The sequence of the target, the FlgN protein of Candidatus Photodesmus katoptron: MLSDLLVYQLKNATQLAALLEKEKLAIANRNSSQIEFLAKEKIALIEQLKETDNHINSYPDISNIIKIKNFSKQIDKIYSIIRECKVLNLINGEVLERVRLSFSRLHSLIQEDNENGSIIYNSVGKKFTINTPGTDIKV

The sequence of the starting minibinder: DEEEEEEELEEYIAKFFENNKPFFKVLDILMKLYFDIKKELEEGDDEDEEEKKEQLRELQSFIDFGQAALFAMLYNGIL

Structure prediction before any mutation:
Amino acid sequence: MLSDLLVYQLKNATQLAALLEKEKLAIANRNSSQIEFLAKEKIALIEQLKETDNHINSYPDISNIIKIKNFSKQIDKIYSIIRECKVLNLINGEVLERVRLSFSRLHSLIQEDNENGSIIYNSVGKKFTINTPGTDIKV
Amino acid sequence: DEEEEEEELEEYIAKFFENNKPFFKVLDILMKLYFDIKKELEEGDDEDEEEKKEQLRELQSFIDFGQAALFAMLYNGIL
């Protein structure tokens, strides 16, 4: 019963770590459909982790049971992987912050150029001309 | 407890949209540009057709990435 919950939680944590690595690659490759898919899967896994964590913490006599060597080792491993997931999520957040800043710079350049026309670069350096040539934007 | 969690999420979402207004505005501008080019392609001469089709493909890809990144940003802060 408790051992089944711990095995399930270990699986959930391991799957989340793998998913976060895939998310980093999807953002780096600008794979839009994969980014969206992984974000939805991430939400589902986080909900599973929270639900399973609640069941573990509600287990009868849990404060004494977690002192047992086998359960203590399983719990320590689960927490180690969850800490890894938090680090991976922070790294992904830093990558996404660079994207956010690029869009903010683009917004500022568009506002400056709207009176005379503007040129917009995409993320691969190609130009888009609205009216007349203006400030080049690189993402 | 459940009510408190819902209020915190609603506040987070509201703050996220407020803090990222420039991002949403850029997407809106790019979508309008997409439709303007599409209209020109439907009404324009054939000399520009391939260039406009390439522009639409690149613009769609960039809009898609921006929308996907925004989605990922929203959920990154929940973890």

The site is largely helical, and the binder meets it with two helices. The first lies along the target's V99, R100, F103, L106, H107 and I110. The second touches part of that surface, then runs past the target's S32, I35, A39, I43 and L96, leaving the binder's tail near I46 and N89. Every structure and outcome here is computed; none is measured. Edits are always made in the binder, on the running best.

Should the combination of L27F, L30M, F62Y and N76L be avoided? Yes, predicted binding drops sharply, and no reliable pose emerges. Binder L27 and L30 have little or no target contact beforehand, whereas F62 rests on the target's F103 and L106, and N76 hydrogen-bonds to its N89. Tyrosine brings a hydroxyl to an oily patch, and leucine cannot make asparagine's side-chain bonds. Either could be responsible.

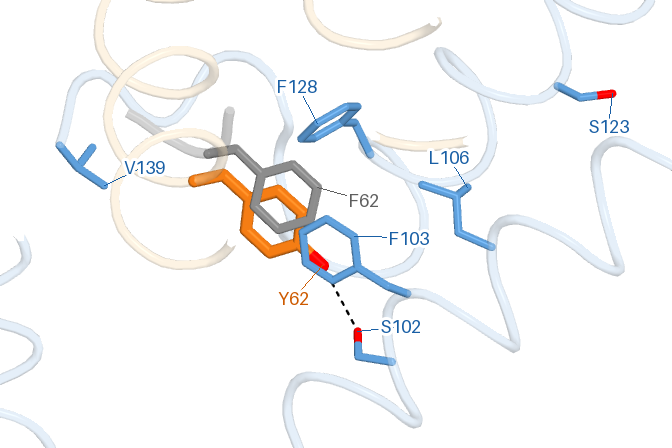
F62Y near the target's F103, L106 and F128, with the old side chain gray, the new one orange and target residues blue. These views use one predicted model apiece and draw its polar contacts as dashes; the text goes by what most predictions agree on, which may be fewer bonds.

Do L30I, L33Y, Q55N and F65R improve the fit to the target? No, modelled binding is much worse, and the binder finds no dependable placement. Only F65 has steady contacts to lose, against the target's R30, I35 and V99, with a backbone hydrogen bond to S32. Arginine would put a positive charge beside R30 and among nonpolar groups, making it the likeliest culprit.

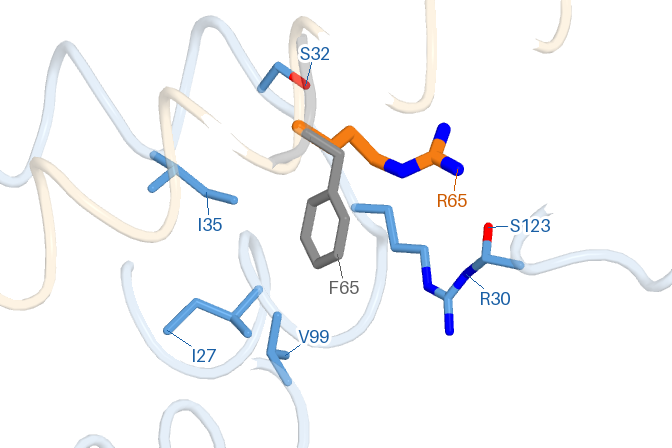
F65R, laid onto the earlier design's pose, near the target's R30, S32, I35 and V99.

Would a design with K25R, F65Y and N76K be expected to bind better or worse than the running best? Far worse, with no trustworthy pose. K25R keeps the charge beside the target's H107. F65Y keeps the ring but adds a hydroxyl near I35 and V99 of the target, while N76K replaces the amide bonded to its N89. Mild-looking edits may be costly in snug positions, though their effects cannot be separated here.

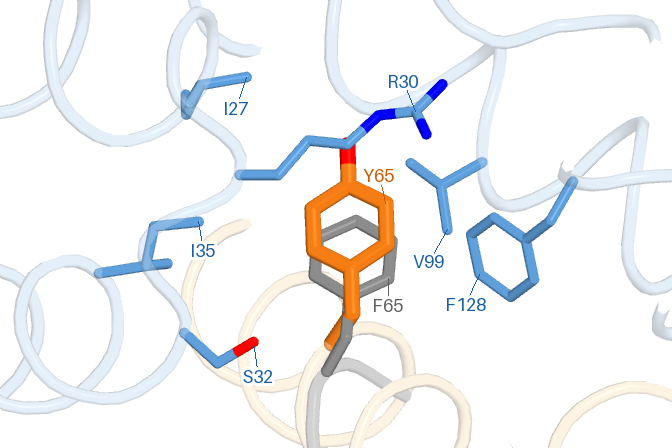
F65Y near the target's I27, R30, I35 and V99.

Are E54Y, F65E, A68K and A72S best avoided together? Yes, computed binding falls steeply and the pose is uncertain. Binder E54 has no steady partner, but F65, A68 and A72 form a nonpolar stripe facing the target's I35, V99 and L96. Making the whole stripe charged or polar probably leaves it better suited to water than to this surface.

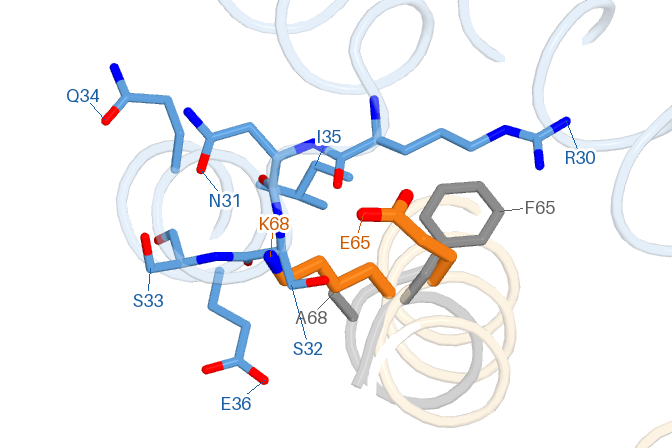
F65E and A68K, laid onto the earlier design's pose, near the target's R30, S32, I35 and E36.

Do L33K, S61A and A68V improve complementarity? No, predicted binding worsens greatly. The contacts don't explain it: position 33 stays clear of the target, 61 still grazes its S32, and V68 meets its S32, I35 and E36 just as alanine does. A branched valine might crowd this close approach, or lysine at 33 might disturb the binder's own packing.

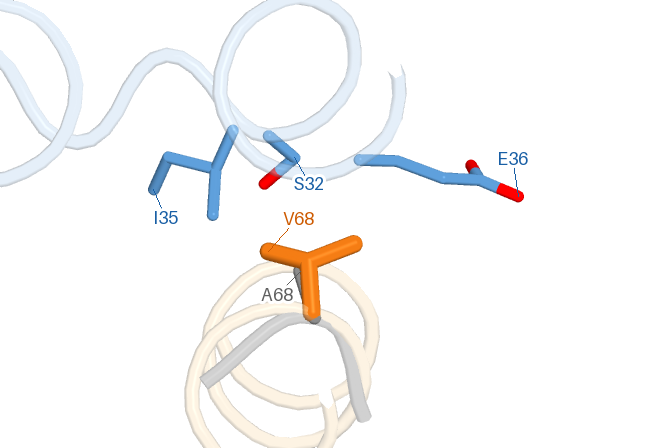
A68V against the target's S32, I35 and E36.

Would F23M, L27A and A68G make for better or worse predicted binding? Much worse, and the complex has no convincing pose. All three remove bulk: the ring lying on the target's V99, R100 and F103, a leucine brushing its F103, and the methyl group facing its I35. The combined loss may be too great, but this says little about any one edit.

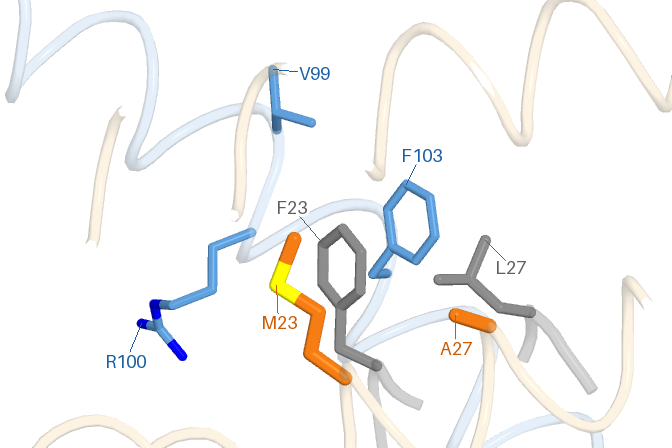
F23M and L27A near the target's V99, R100 and F103.

Should D1S with L79F be avoided? No, the pair boosts predicted binding and becomes the running best. Position 1 makes no steady contact either way. At the other end, leucine reaches the target's I46 and N89, while phenylalanine also reaches L16, C85 and K86. The broader ring appears to fill a partly oily pocket, and is the more plausible source of the gain. Binder Y75 also picks up the target's A39.

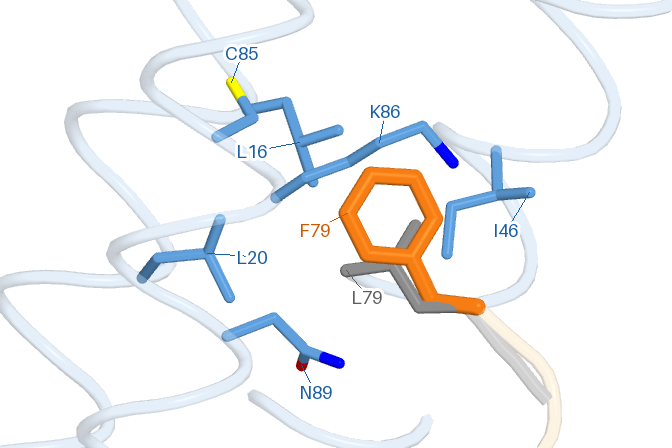
L79F among the target's L16, I46, C85, K86 and N89.

Do F23M, M73I and Y75A improve the interface? Yes, modelled binding improves, and all three are carried forward. M23 keeps the target's R100 and F103 but loses V99, I73 retains only its L96, and A75 still meets its A39 and I43. Meanwhile the backbone of binder N19 gains a hydrogen bond to target R100, and binder P22 reaches target S104. Smaller or more pliable side chains may let the helices settle differently. Evidently F23M can be tolerated, despite its part in an earlier setback.

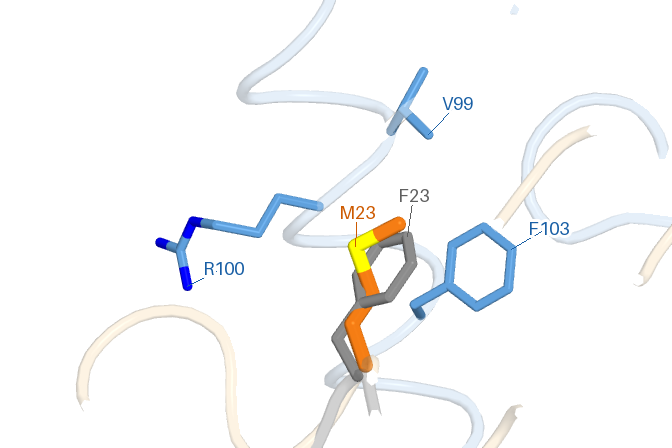
F23M beside the target's V99, R100 and F103.

Would the design with P22S and F71E be expected to bind better or worse than the running best? Neither; about the same, so it is set aside. Serine keeps proline's contacts with the target's S104 and H107. Glutamate at 71 gives up the ring's packing against the target's A39, K40 and I43, and sits near the like charge of E36. That looks unfavorable, and the contacts don't explain why it costs so little.

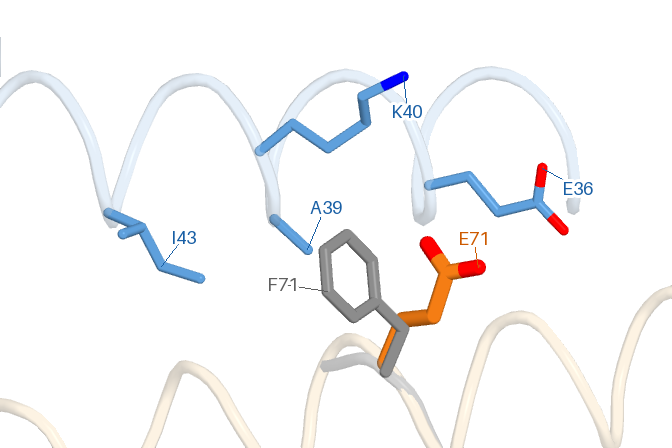
F71E near the target's E36, A39, K40 and I43.

Should N19R, P22E and A68G be avoided? Not necessarily; the set is neutral in prediction, and the running best stands. R19 forms a salt bridge with the target's E97 but also approaches its positive R100. E22 adds a hydrogen bond to target S104, while G68 only skims the target's S32, I35 and E36, and binder F71 loses some packing. Gains and losses may cancel.

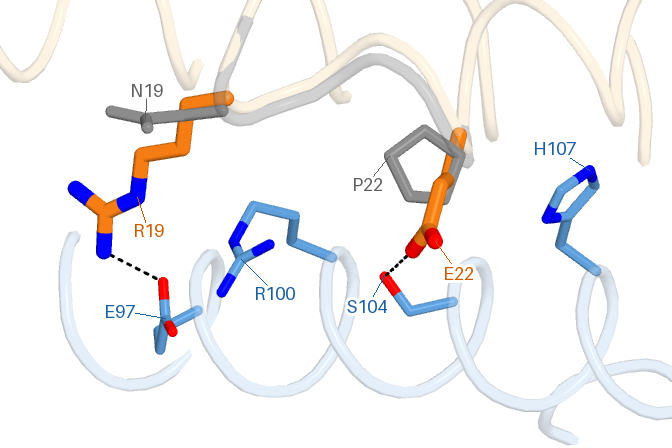
P22E and N19R near the target's E97, R100, S104 and H107.

Do M23W, E40Q, D64A and A69K give a closer match to the target? No, computed binding is far worse, with no credible pose. Binder E40 and D64 have little or no contact to lose. Tryptophan, however, is bulkier than either residue that has fitted against the target's R100 and F103, and lysine at 69 brings a long charged chain toward its I35, L96 and V99. Crowding and buried charge are both plausible causes.

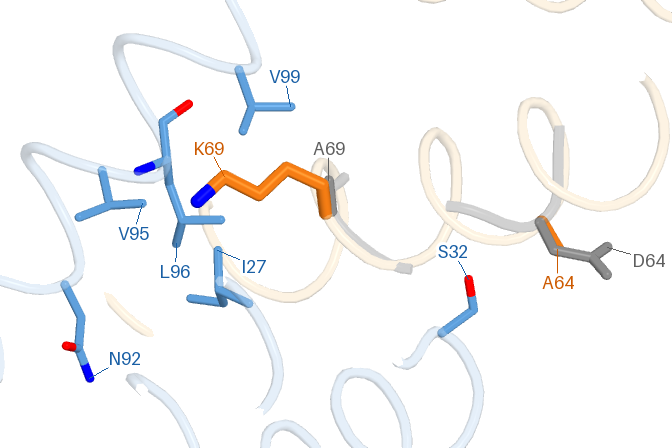
A69K and D64A, laid onto the earlier design's pose, near the target's S32, L96 and V99.

Would F71L, I73V and F79H leave predicted binding better or worse? Far worse. L71 keeps most of the ring's partners, and V73 keeps the target's L96 while adding R100. The conspicuous loss is at 79, where histidine merely brushes the target's I46 and N89, giving up L16, C85 and K86, including the backbone hydrogen bond to K86. A polar ring seems a poor substitute in this pocket, and new contacts elsewhere do not make up the deficit.

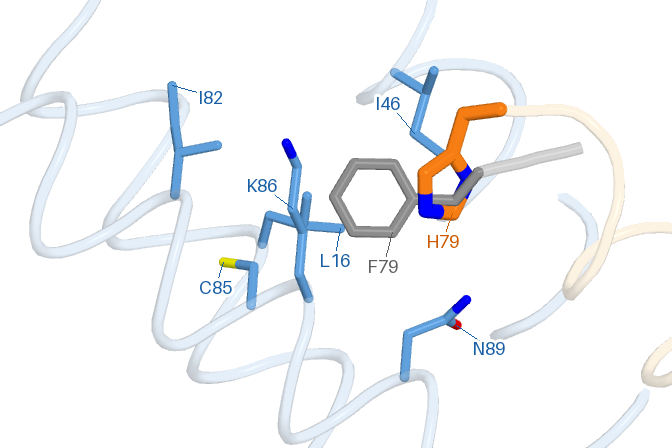
F79H near the target's L16, I46, C85, K86 and N89.

Is the combination of N20E, L33W and F65D one to avoid? Yes, modelled binding drops heavily, and the pose shifts. E20 forms a salt bridge with the target's R100, and D65 forms one with its R30 and hydrogen-bonds to its S32. But position 65 no longer covers the target's I35 and V99, and W33 keeps its Y121 while losing I120. Attractive charge pairs apparently cannot repay the lost nonpolar packing.

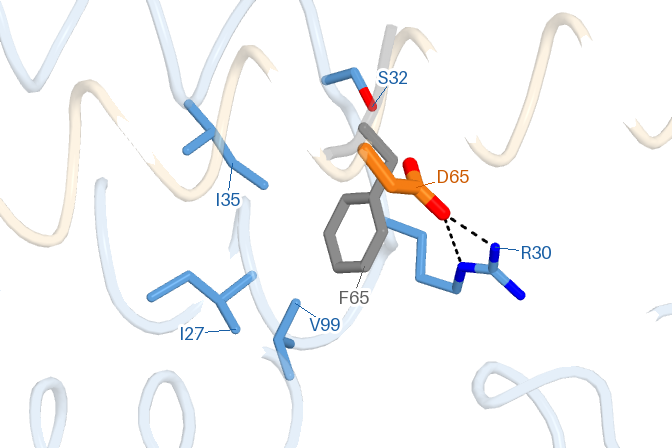
F65D near the target's R30, S32, I35 and V99.

Do P22E, F62I, A68G and I78M improve complementarity? Yes, predicted binding improves, making this the running best. E22 hydrogen-bonds to the target's S104 and H107. I62 stays on the target's F103 and trades L106 for F128 and P133. G68 makes only glancing contact, and M78 stays on target I43. Since P22E and A68G were part of a neutral design, the repacking at 62 is a tempting explanation, but M78 and the absence of N19R could also matter.

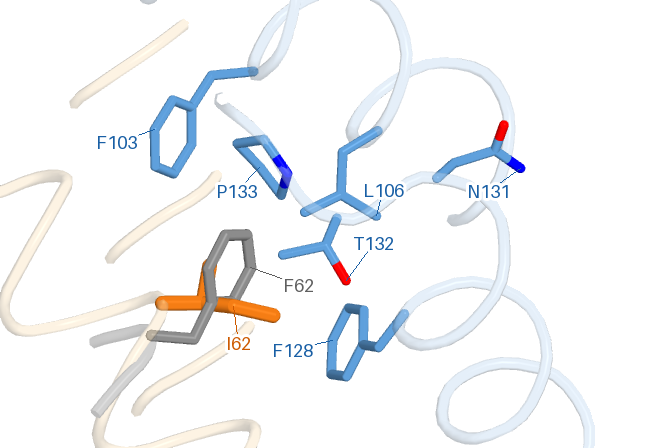
F62I among the target's F103, L106, F128 and P133.

Would N20Q with F71Y be expected to bind better or worse than the running best? About the same, so neither edit is kept. The longer glutamine loses the hydrogen bond to the target's R100, and binder N19 loses its backbone bond there too. Tyrosine lies on the target's E36 and K40 as phenylalanine does, where charged neighbors can probably accommodate a hydroxyl. The bonds to R100 look dispensable in this setting.

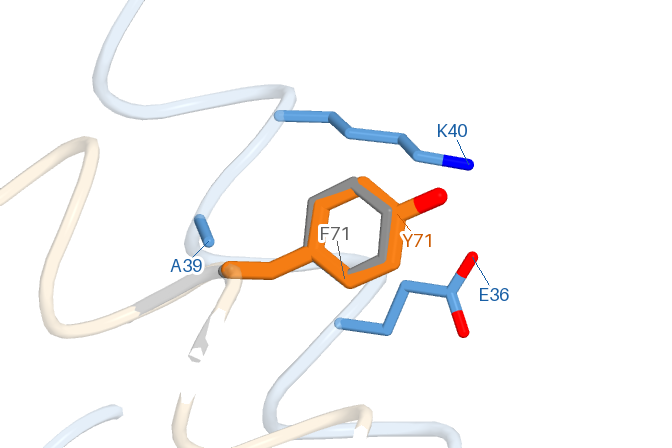
F71Y beside the target's E36, A39 and K40.

Should S61T, I62F, A72P and F79Y be avoided as a group? Yes, computed binding falls a long way, and no pose is well supported. Binder S61 only grazes the target, and phenylalanine at 62 has served in earlier designs. Proline at 72, facing target L96, would likely distort the second helix, and tyrosine at 79 adds a hydroxyl near the target's L16 and I46. Either might be enough.

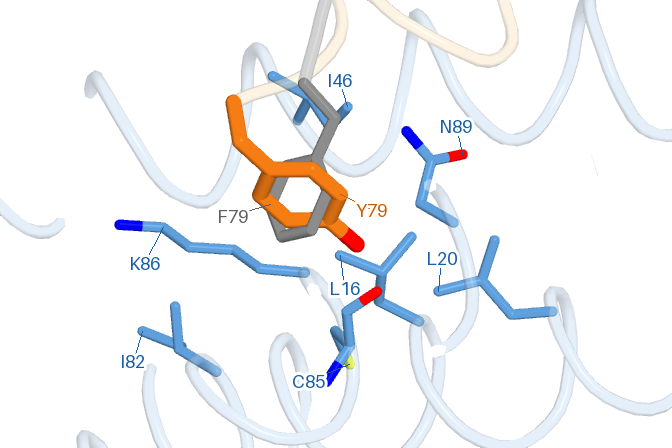
F79Y near the target's L16, I46, I82 and C85.

Do S61M and F79L improve the fit? No, predicted binding is essentially unchanged, and the running best stays. M61 hardly touches the target's S32, just like serine. L79 loses the target's K86 but holds L16, I46, C85 and N89, more than leucine reaches in the starting design. Nonpolar filling of this pocket may therefore matter more than the ring itself.

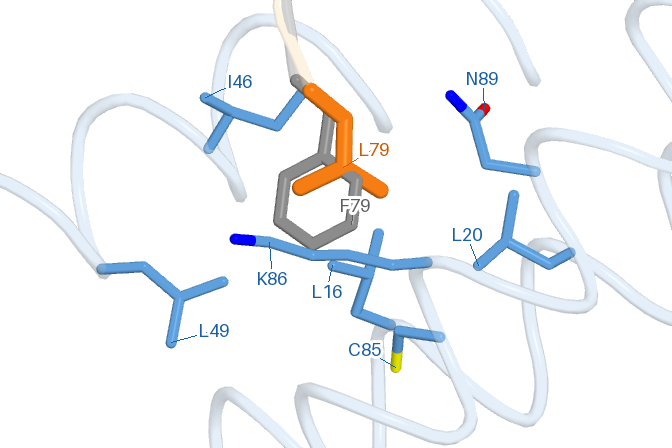
F79L among the target's L16, I46, C85 and N89.

The best design overall carries D1S, P22E, F23M, F62I, A68G, M73I, Y75A, I78M and L79F. It is predicted to bind far better than the start, with a confidently modelled interface.

Its sequence: SEEEEEEELEEYIAKFFENNKEMFKVLDILMKLYFDIKKELEEGDDEDEEEKKEQLRELQSIIDFGQGALFAILANGMF

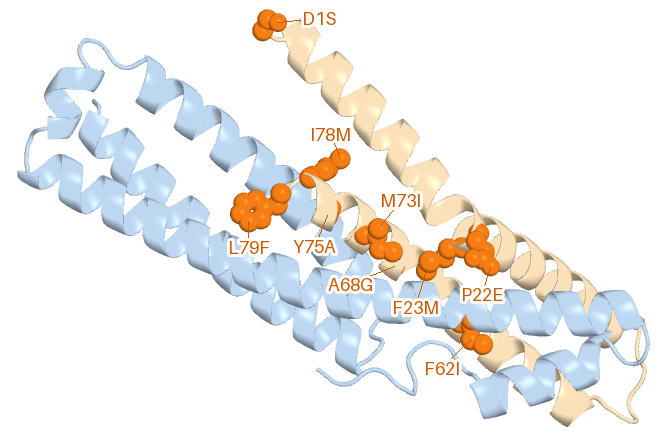
The whole final complex, with the target pale blue, the binder pale orange and side chains that differ from the start as orange spheres.

What does this target want? Because the edits come in groups, each preference is an inference. The predictions favor a nonpolar core, with binder F65 covering the target's I35, V99 and F103, and M23 and I62 also meeting F103. They favor phenylalanine or leucine at binder position 79, in the pocket lined by the target's L16, I46 and C85. Small residues suit binder positions 68, 72 and 75, where the second helix approaches the target closely. Polar groups fit where they have partners, with binder N76 bonded to target N89, and binder E22 to target S104 and H107. Binder position 71 is comparatively forgiving.

The predictions argue against replacing the binder's F65 or N76, since every design that does so fares far worse. They also discourage larger residues at 68 and 69, tryptophan at 23, proline at 72, and polar rings at 62 or 79. Above all, they do not favor trading nonpolar packing in the core for salt bridges.